The target is a PqqD family protein from the bacterium Leifsonia shinshuensis, possibly one domain of a longer chain. PqqD proteins are best known for binding a precursor peptide during synthesis of the cofactor PQQ. The binder is an antibody Fv, a paired VH and VL. Every structure and outcome below is a structural model's prediction, likely but not verified by experiment. Residues are numbered sequentially along each chain, not by an antibody scheme.

Target sequence: MVHRHARAVVSVETAAGRWAVADVTDFRQFVLTGTSGALWRSFDGHAPDGELVDRLLAAYPGHPASARAECRALIDELVTLRLLEPTHRPEQEQADDAGNGAAR

Starting design: VH: QVQLQESGPGLVAPSQSLSITCTVSGFPSISGNLNWVRQPPGKGLEWLGMIFIIEPNTYNSALKSRLSISKDNSKSQVFLKMNSLHTDDTARYYCARNENASIRYWGQGTTLTVSS VL: DIVLTQSPASLSASVGETVTITCRASGNIGFYLAWYQQKQGKSPQLLVYYDSYLVDGVPSRFSGSGSGTQYSLKINSLQPDDFGSYYCQHYYGLPYTFGGGTKLEIK

Backbone model:
Amino acid sequence: MVHRHARAVVSVETAAGRWAVADVTDFRQFVLTGTSGALWRSFDGHAPDGELVDRLLAAYPGHPASARAECRALIDELVTLRLLEPTHRPEQEQADDAGNGAAR
Amino acid sequence: QVQLQESGPGLVAPSQSLSITCTVSGFPSISGNLNWVRQPPGKGLEWLGMIFIIEPNTYNSALKSRLSISKDNSKSQVFLKMNSLHTDDTARYYCARNENASIRYWGQGTTLTVSS
Amino acid sequence: DIVLTQSPASLSASVGETVTITCRASGNIGFYLAWYQQKQGKSPQLLVYYDSYLVDGVPSRFSGSGSGTQYSLKINSLQPDDFGSYYCQHYYGLPYTFGGGTKLEIK
């Protein structure tokens, strides 16, 4: 899955790996630190989540065996909170040959 | 391999309280987003609530005054508590864990009967 | 809270037929829709998430589609193993809610 920061969300890095995040439509506010803060900037709508997690974990070769699962769970929570959104809509033409079936 | 196992009292009288335990294995001791879902006999699924990693828990709007969810990371357990039981709370209770932001892994469920 | 209305509530079909189950949401859910299969006496199992992504190991004869408030699950060339109940569920924010279910029975 490929994600981006949700359209309604603005964010500011207040320290290395620490982000103030707000939804401008309903004014929910969050502070992202630790693993979620370390990953936050990397969600650019292009790289798959697994690649982003691999890059993070490669910088910490002593990480626990659970770290990959924890990273995936934090990404899932950010999606549940609507701070991340998928960048591509799955094709709806049921494998036809439309040529340009990409989501936005 | 992910496994979820619910255990509970089976039979409880009306007005009493329920505690159901979900034991999680095949994950780290730290819980991901874990849901409680119930199903009355012959009826559909009803979401009860979710435990979060970083945010406060969220509950079914109609039931939130009677529900609480907690965890014990050292035992890899998550608990559902429900107060002031009614006969309408008779159901099979499931714990279920998210993956890819959707409910992915389900326990086998445990049956609660609320009867005098 | 978002209400999901499934139709039909029950459906009889033969092996080899194609069926479609629908799920209507009371508000836009942004493709945050999942489909679950529940065989009698068993736990629900996730088939489809984010409207149209198949869980690994789910046969390609299952397909999800939709947008906005209207979603459907299509099952091509029904097999004996496909009979049971089907539920849609949204996860566009919280609380989550399920549809009322569709019972798919062998004719």

In the starting model, VH covers a target helix. Its CDR-H2 lies along target Glu77, where Ile53, Ile54 and Glu55 all make backbone hydrogen bonds, while Phe52 rests against Glu77 and Thr80. In CDR-H1, Asn33 hydrogen-bonds to Glu77 and Pro28 touches Ser66 and Ala69. In CDR-H3, Asn100 and Ala101 make backbone hydrogen bonds to Asp76. VL covers the neighboring strand and loops: Phe31 and Asp51 meet target Arg89, the latter through a salt bridge, while Tyr50 lies on Pro86, Tyr53 on Met1 and Pro90, Tyr92 on Arg82, and Leu94 on Thr80.

### VH A101P

This mutant swaps Ala101 in CDR-H3 for proline. With A101P, the binder likely ranks alongside the starting design, which remains the best design so far. Ala101 makes a backbone hydrogen bond to target Asp76 and touches Asp76 and Val79; Pro101 keeps only a marginal contact with Val79. Proline has no backbone NH to donate, which may contribute to the loss. Elsewhere, the VH Asn33 side chain shifts its hydrogen bonding to the backbones of Ala73 and Glu77, which may compensate.

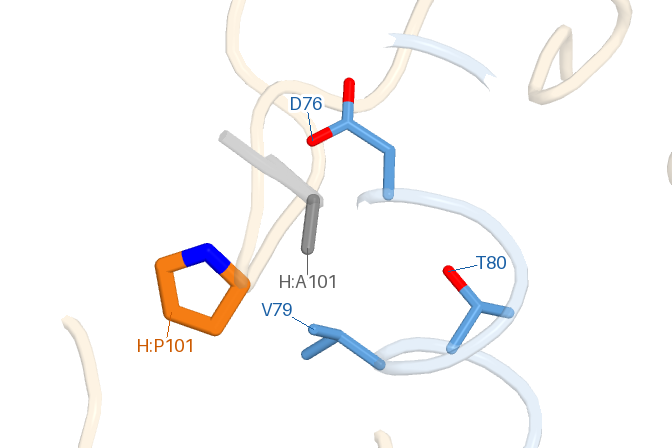
VH A101P beside target Asp76, Val79 and Thr80, with the old side chain in gray, the new one in orange and the target's residues in blue. The close-ups each come from a single predicted structure, whose polar contacts are dashed; only those that persist from model to model count as bonds in the text.

### VL Y32L

Here Tyr32 in CDR-L1 becomes leucine. Affinity for the target following Y32L, with the best design so far as reference, is predicted to be maintained, and the swap is not carried forward. Tyr32 lies against target Val79, whereas the smaller Leu32 has no lasting contact with the target. VH Ile54 gains a contact with Leu78, but the hydrogen bond from VH Asn33 to Glu77 disappears. The aromatic ring at position 32 therefore seems to contribute little on its own.

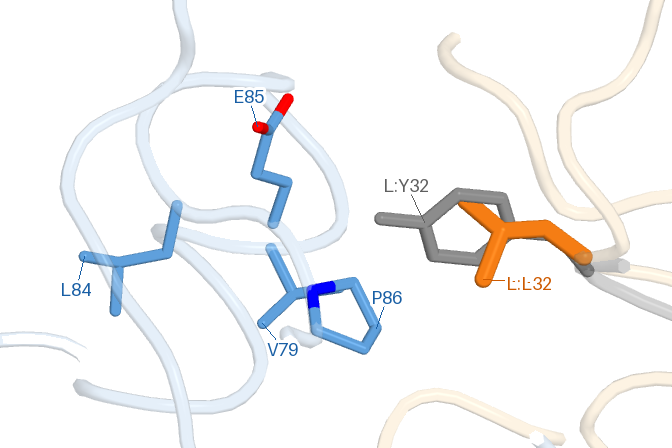
VL Y32L, shown with target Val79, Leu84, Glu85 and Pro86.

### VL Y50H

This swap replaces Tyr50 in CDR-L2 with histidine. Our model suggests that Y50H hinders recognition of the target, so the best design so far keeps its tyrosine. Tyr50 rests on target Pro86; His50 still does, and reaches Met1 as well. The contacts alone do not explain the predicted loss. One possibility is that the smaller, more polar histidine ring suits this proline surface less well than tyrosine.

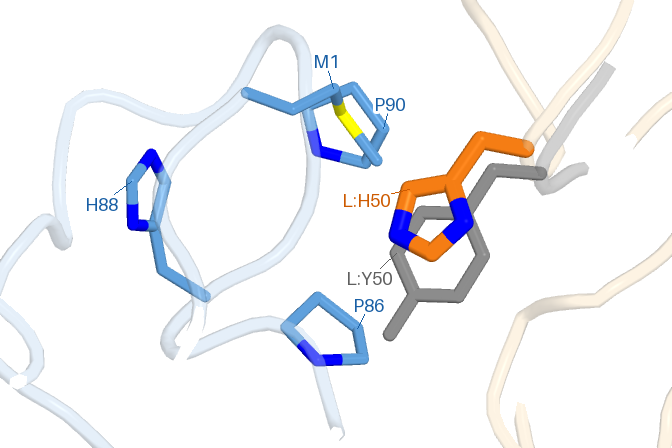
VL Y50H, shown with target Met1, Pro86, His88 and Pro90.

### VL G93Q

Gly93 in CDR-L3 has no side chain, and this mutant gives it the long, polar one of glutamine. With G93Q, the binder likely ranks level with the best design so far, which stays unchanged. Gly93 makes only slight contact with target Thr80 and Arg82, and Gln93 grazes Arg82 alone. Nearby, VL Tyr92 gains a backbone hydrogen bond to Arg82, while VL Asp51 loses its salt bridge with Arg89. These changes may offset each other.

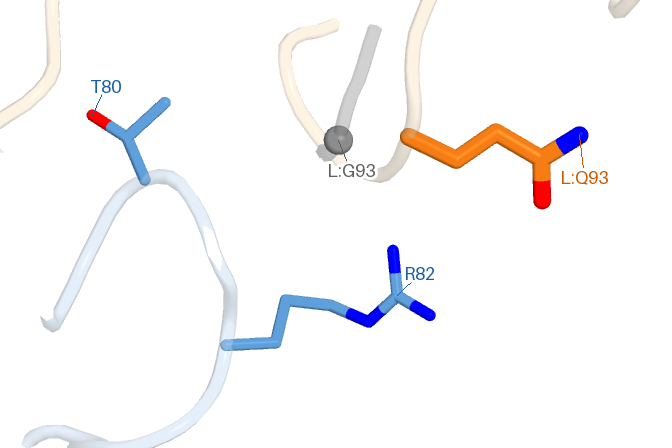
VL G93Q, shown with target Thr80 and Arg82.

### VH E55F

Glu55, in CDR-H2, is swapped for phenylalanine. Relative to the best design so far, affinity for the target is predicted to increase following E55F, and this mutant becomes the new best. Glu55 touches target Phe30 and Leu81 and makes a backbone hydrogen bond to Glu77. Phe55 loses that hydrogen bond but spreads over Phe30, Leu32, Glu77, Leu78 and Leu81. The likely reason is that an aromatic side chain suits this largely hydrophobic patch better than a charged one.

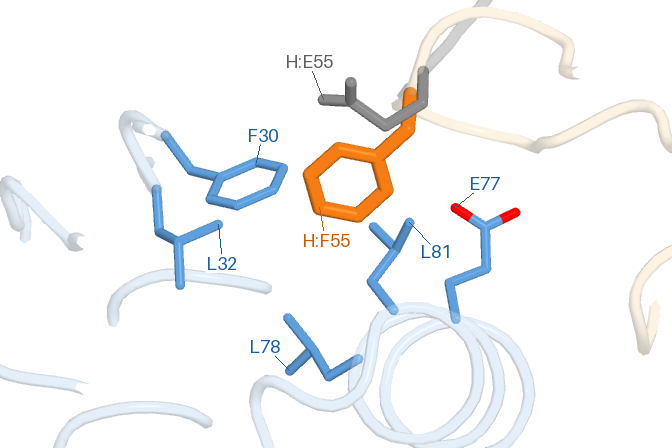
VH E55F, shown with target Phe30, Leu32, Glu77, Leu78 and Leu81.

### VH I30T

With Phe55 in place, the next swap turns Ile30 in CDR-H1 into threonine. Our model suggests that I30T does not affect recognition of the target, and Ile30 is retained. Ile30 lies against target Glu70, a contact that the shorter, more polar Thr30 does not hold. Since losing it makes no predicted difference, the contact probably contributes little: a hydrophobic side chain gains little from an acidic neighbor.

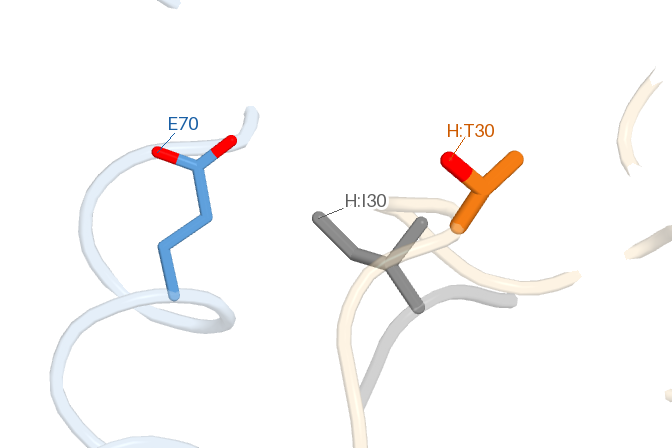
VH I30T, shown with target Glu70.

### VH G32Y

Gly32, also in CDR-H1, becomes tyrosine, a change from no side chain to a large aromatic one. With G32Y, the binder likely ranks alongside the best design so far, which does not change. Gly32 only grazes target Ala73, and Tyr32 settles on no target residue at all. Around it, VL Tyr96 gains a contact with Thr80 while VH Pro28 loses one with Ala69. Added bulk is unlikely to help where it finds no partner.

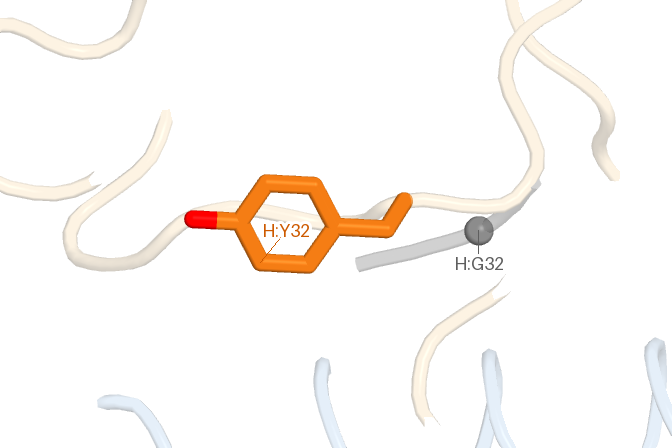
VH G32Y, with the old binder laid onto the new pose and no target residue close enough to be drawn.

### VL F31E

Phe31 in CDR-L1 is swapped for glutamate. Affinity for the target following F31E, with the best design so far as reference, is predicted to decrease, and Phe31 stays. Phe31 lies across target Pro86 and Arg89. Glu31 might be expected to pair with the arginine, yet it makes no lasting contact. Other contacts vanish too: the VH Asn100 backbone hydrogen bond to Asp76, the VL Tyr92 hydrogen bond to Arg82, and the VL Leu94 contact with Thr80. Losing the broad aromatic surface probably matters more than gaining a favorable charge.

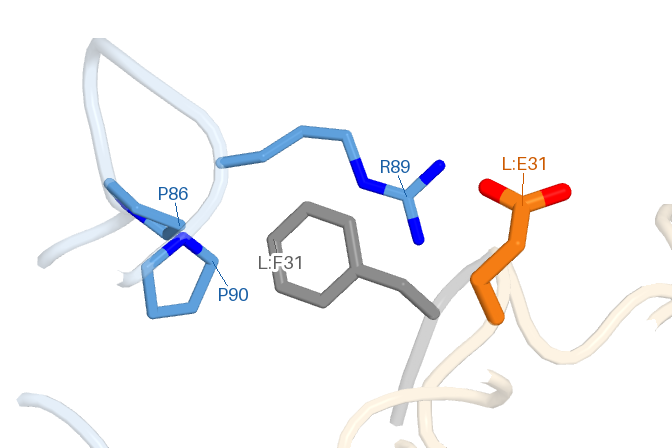
VL F31E, shown with target Pro86, Arg89 and Pro90.

### VL Y92R

In CDR-L3, Tyr92 becomes arginine. Our model suggests that Y92R does not affect recognition of the target, and the best design so far keeps Tyr92. The tyrosine both hydrogen-bonds to target Arg82 and lies against it. Arg92 stays against the same residue and makes a backbone hydrogen bond to it, but brings two positive charges close together. The retained contacts may offset that repulsion. VH Ile30 also gains a contact with Ala69.

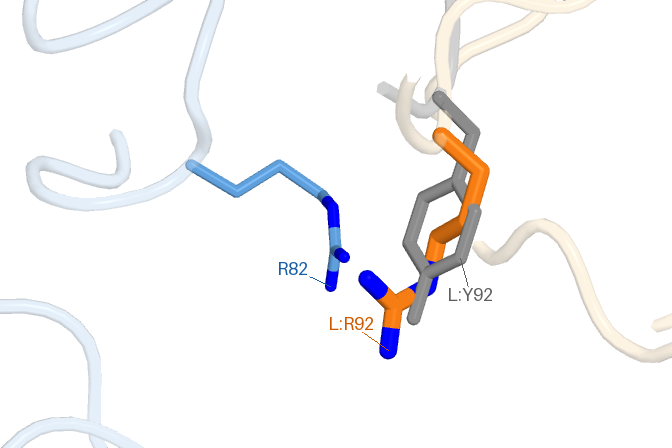
VL Y92R, shown with target Arg82.

### VH F55Y

This swap returns to position 55 in CDR-H2, adding a hydroxyl group by changing phenylalanine to tyrosine. With F55Y, the binder likely ranks level with the best design so far, and Phe55 remains. Phe55 covers target Phe30, Leu32, Glu77, Leu78 and Leu81. Tyr55 holds on to Phe30 and Leu81 and regains a backbone hydrogen bond to Glu77, while VL Leu94 loses Thr80. Both residues offer an aromatic ring, which may be what this patch chiefly needs.

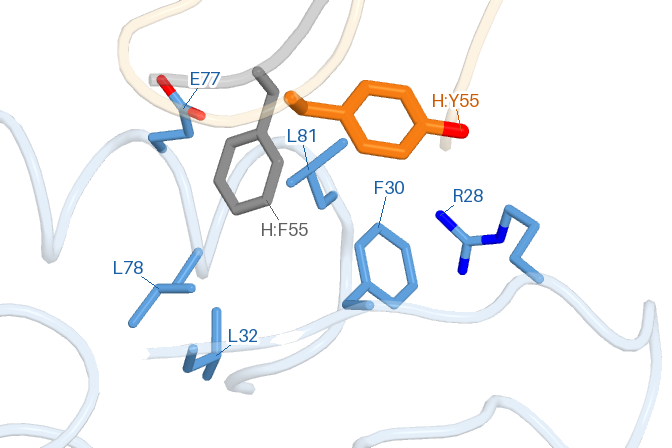
VH F55Y, shown with target Arg28, Phe30, Leu32, Glu77, Leu78 and Leu81.

### VL D56E

Asp56 in CDR-L2 is lengthened to glutamate, with its negative charge unchanged. Affinity for the target following D56E is predicted to be maintained relative to the best design so far, and the swap is not carried forward. Asp56 touches target Gln94, and Glu56 makes no lasting contact. The lost contact is probably a minor one, at the edge of the modeled interface.

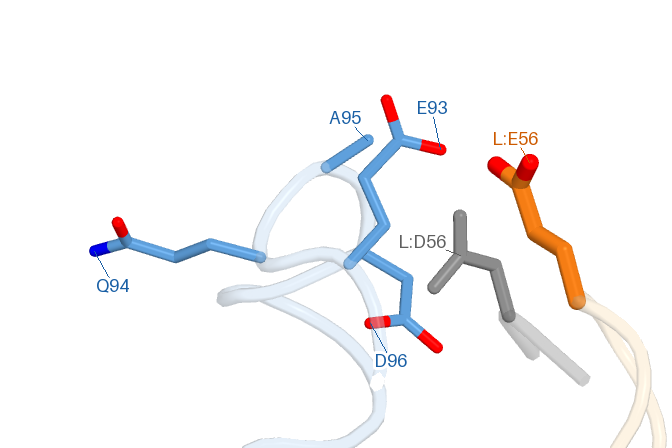
VL D56E, shown with target Glu93, Gln94, Ala95 and Asp96.

### VH S31E

Ser31 in CDR-H1 is exchanged for glutamate, which is longer and negatively charged. Our model suggests that S31E enhances recognition of the target, and the mutant becomes the best design so far. Ser31 only skims target Ala73, and Glu31 does no more. The one recorded gain is next door, where VH Ser29 now rests on Ala69. The contacts do not account for the predicted improvement, so its cause remains open.

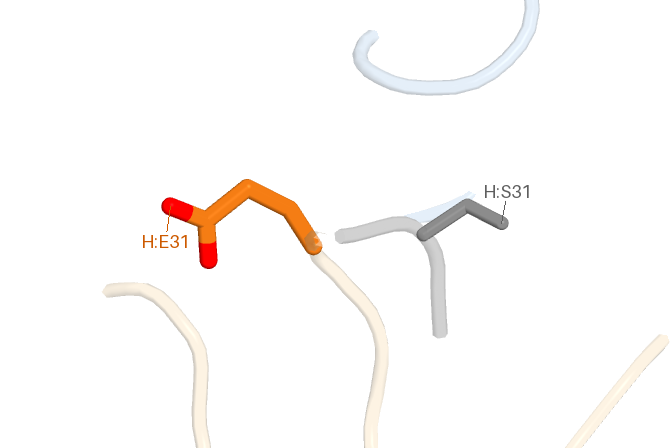
VH S31E, with the old binder laid onto the new pose and no target residue close enough to be drawn.

### VL Y53I

Tyr53 in CDR-L2 becomes isoleucine, trading an aromatic ring for a compact, branched aliphatic side chain. With Y53I, the binder likely ranks above the best design so far and takes its place. Tyr53 lies on target Pro90. Ile53 keeps that contact and adds Glu91 and Gln92, while its neighbor VL Leu54 gains a backbone hydrogen bond to Gln92. The smaller hydrophobic side chain may let CDR-L2 settle more closely on this loop.

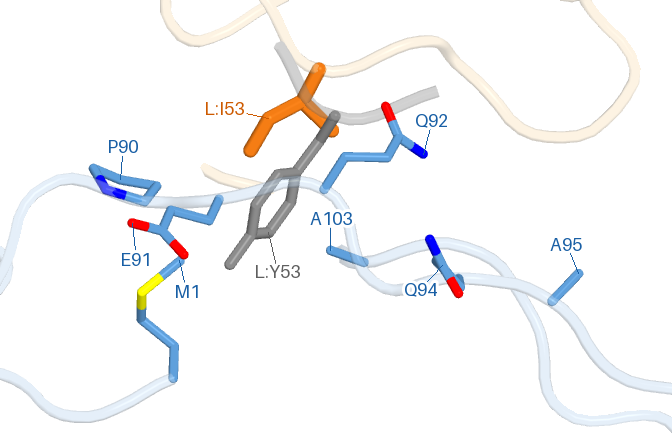
VL Y53I, shown with target Met1, Pro90, Glu91, Gln92, Gln94, Ala95 and Ala103.

### VL Y49H

Tyr49 is a framework residue beside CDR-L2, here swapped for histidine. Affinity for the target following Y49H, with the best design so far as reference, is predicted to be maintained, and Tyr49 stays. Neither side chain has a lasting contact with the target, which fits the neutral result. The only recorded gain is a contact between VL Asp56 and target Asn100.

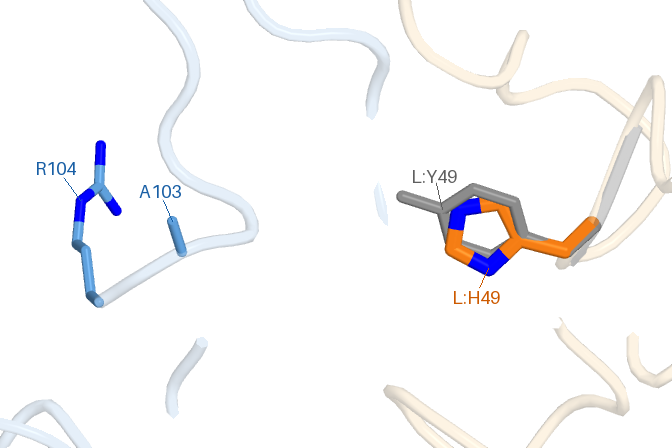
VL Y49H, shown with target Ala103 and Arg104.

### VH F52L

Phe52 in CDR-H2 is swapped for leucine, which is smaller but still hydrophobic. Our model suggests that F52L enhances recognition of the target, making this mutant the best design so far. Phe52 lies on target Glu77, Thr80 and Leu81; Leu52 keeps Glu77 and Leu81. VL Tyr96 now touches Thr80, and VH Phe55 gains a backbone hydrogen bond to Glu77 while giving up Leu78. A smaller side chain may ease the fit of the surrounding residues.

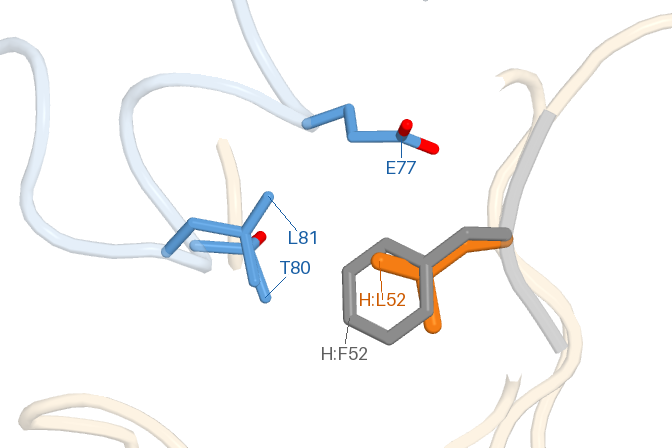
VH F52L, shown with target Glu77, Thr80 and Leu81.

### VH L52R

The same position now changes from leucine to arginine, which is long and positively charged. With L52R, the binder likely ranks far below the best design so far, which keeps Leu52. Leu52 rests on target Glu77 and Leu81. Arg52 forms a salt bridge with Glu77 and still touches Leu81, but VH Ser29 loses Ala69 and VH Asn33 no longer lies against Glu77. The salt bridge probably does not repay the cost of placing a charged side chain at a partly hydrophobic contact.

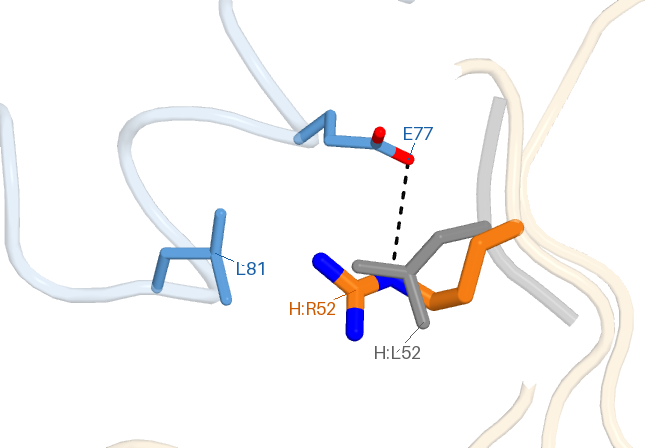
VH L52R, shown with target Glu77 and Leu81.

### The final design

The best design overall is the F52L mutant, which carries VH S31E, F52L and E55F together with VL Y53I. It is predicted to rank far above the starting design, and its modeled interface is confident.

Final design: VH: QVQLQESGPGLVAPSQSLSITCTVSGFPSIEGNLNWVRQPPGKGLEWLGMILIIFPNTYNSALKSRLSISKDNSKSQVFLKMNSLHTDDTARYYCARNENASIRYWGQGTTLTVSS VL: DIVLTQSPASLSASVGETVTITCRASGNIGFYLAWYQQKQGKSPQLLVYYDSILVDGVPSRFSGSGSGTQYSLKINSLQPDDFGSYYCQHYYGLPYTFGGGTKLEIK

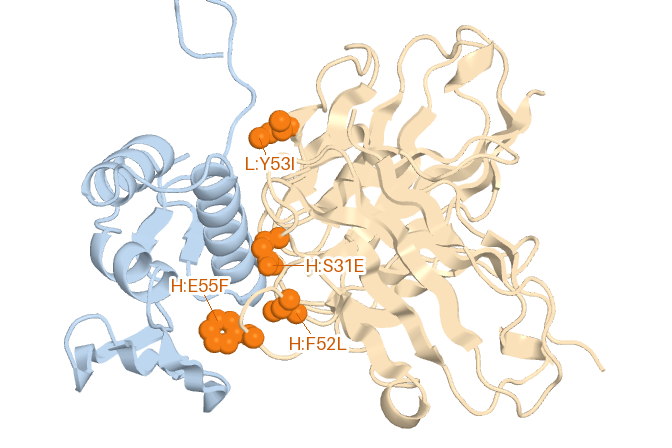
The whole final complex, with the target in pale blue, the binder in pale orange and the side chains that differ from the start as orange spheres.

### What this target wants from a binder

The predictions favor a CDR-H2 that lies along the helix at target Glu77 and presents hydrophobic side chains to the surface beside it. VH position 55 favors an aromatic residue over Phe30 and Leu81; phenylalanine and tyrosine rank alike, and both replace a less favorable glutamate. VH position 52 favors a medium-sized hydrophobic residue: leucine ranks above phenylalanine, and arginine falls far behind despite its salt bridge. In the final model, backbone hydrogen bonds from VH Ile53, Ile54 and Phe55 to Glu77 accompany these contacts.

On the VL side, position 31 favors phenylalanine over glutamate against Pro86 and Arg89, and position 50 favors tyrosine over histidine on Pro86. Position 53 favors isoleucine over tyrosine along Pro90, Glu91 and Gln92. VL Asp51 keeps a salt bridge with Arg89 in the final model, though no swap tests it directly.

Glutamate at VH position 31 is also favored, but without a clear contact to explain it. Several other positions tolerate the swaps tried: VH 30, 32 and 101, and VL 32, 49, 56, 92 and 93. The main thing to avoid is placing a charge where a hydrophobic side chain already fits, as at VH 52 and VL 31, even when an oppositely charged target residue is nearby.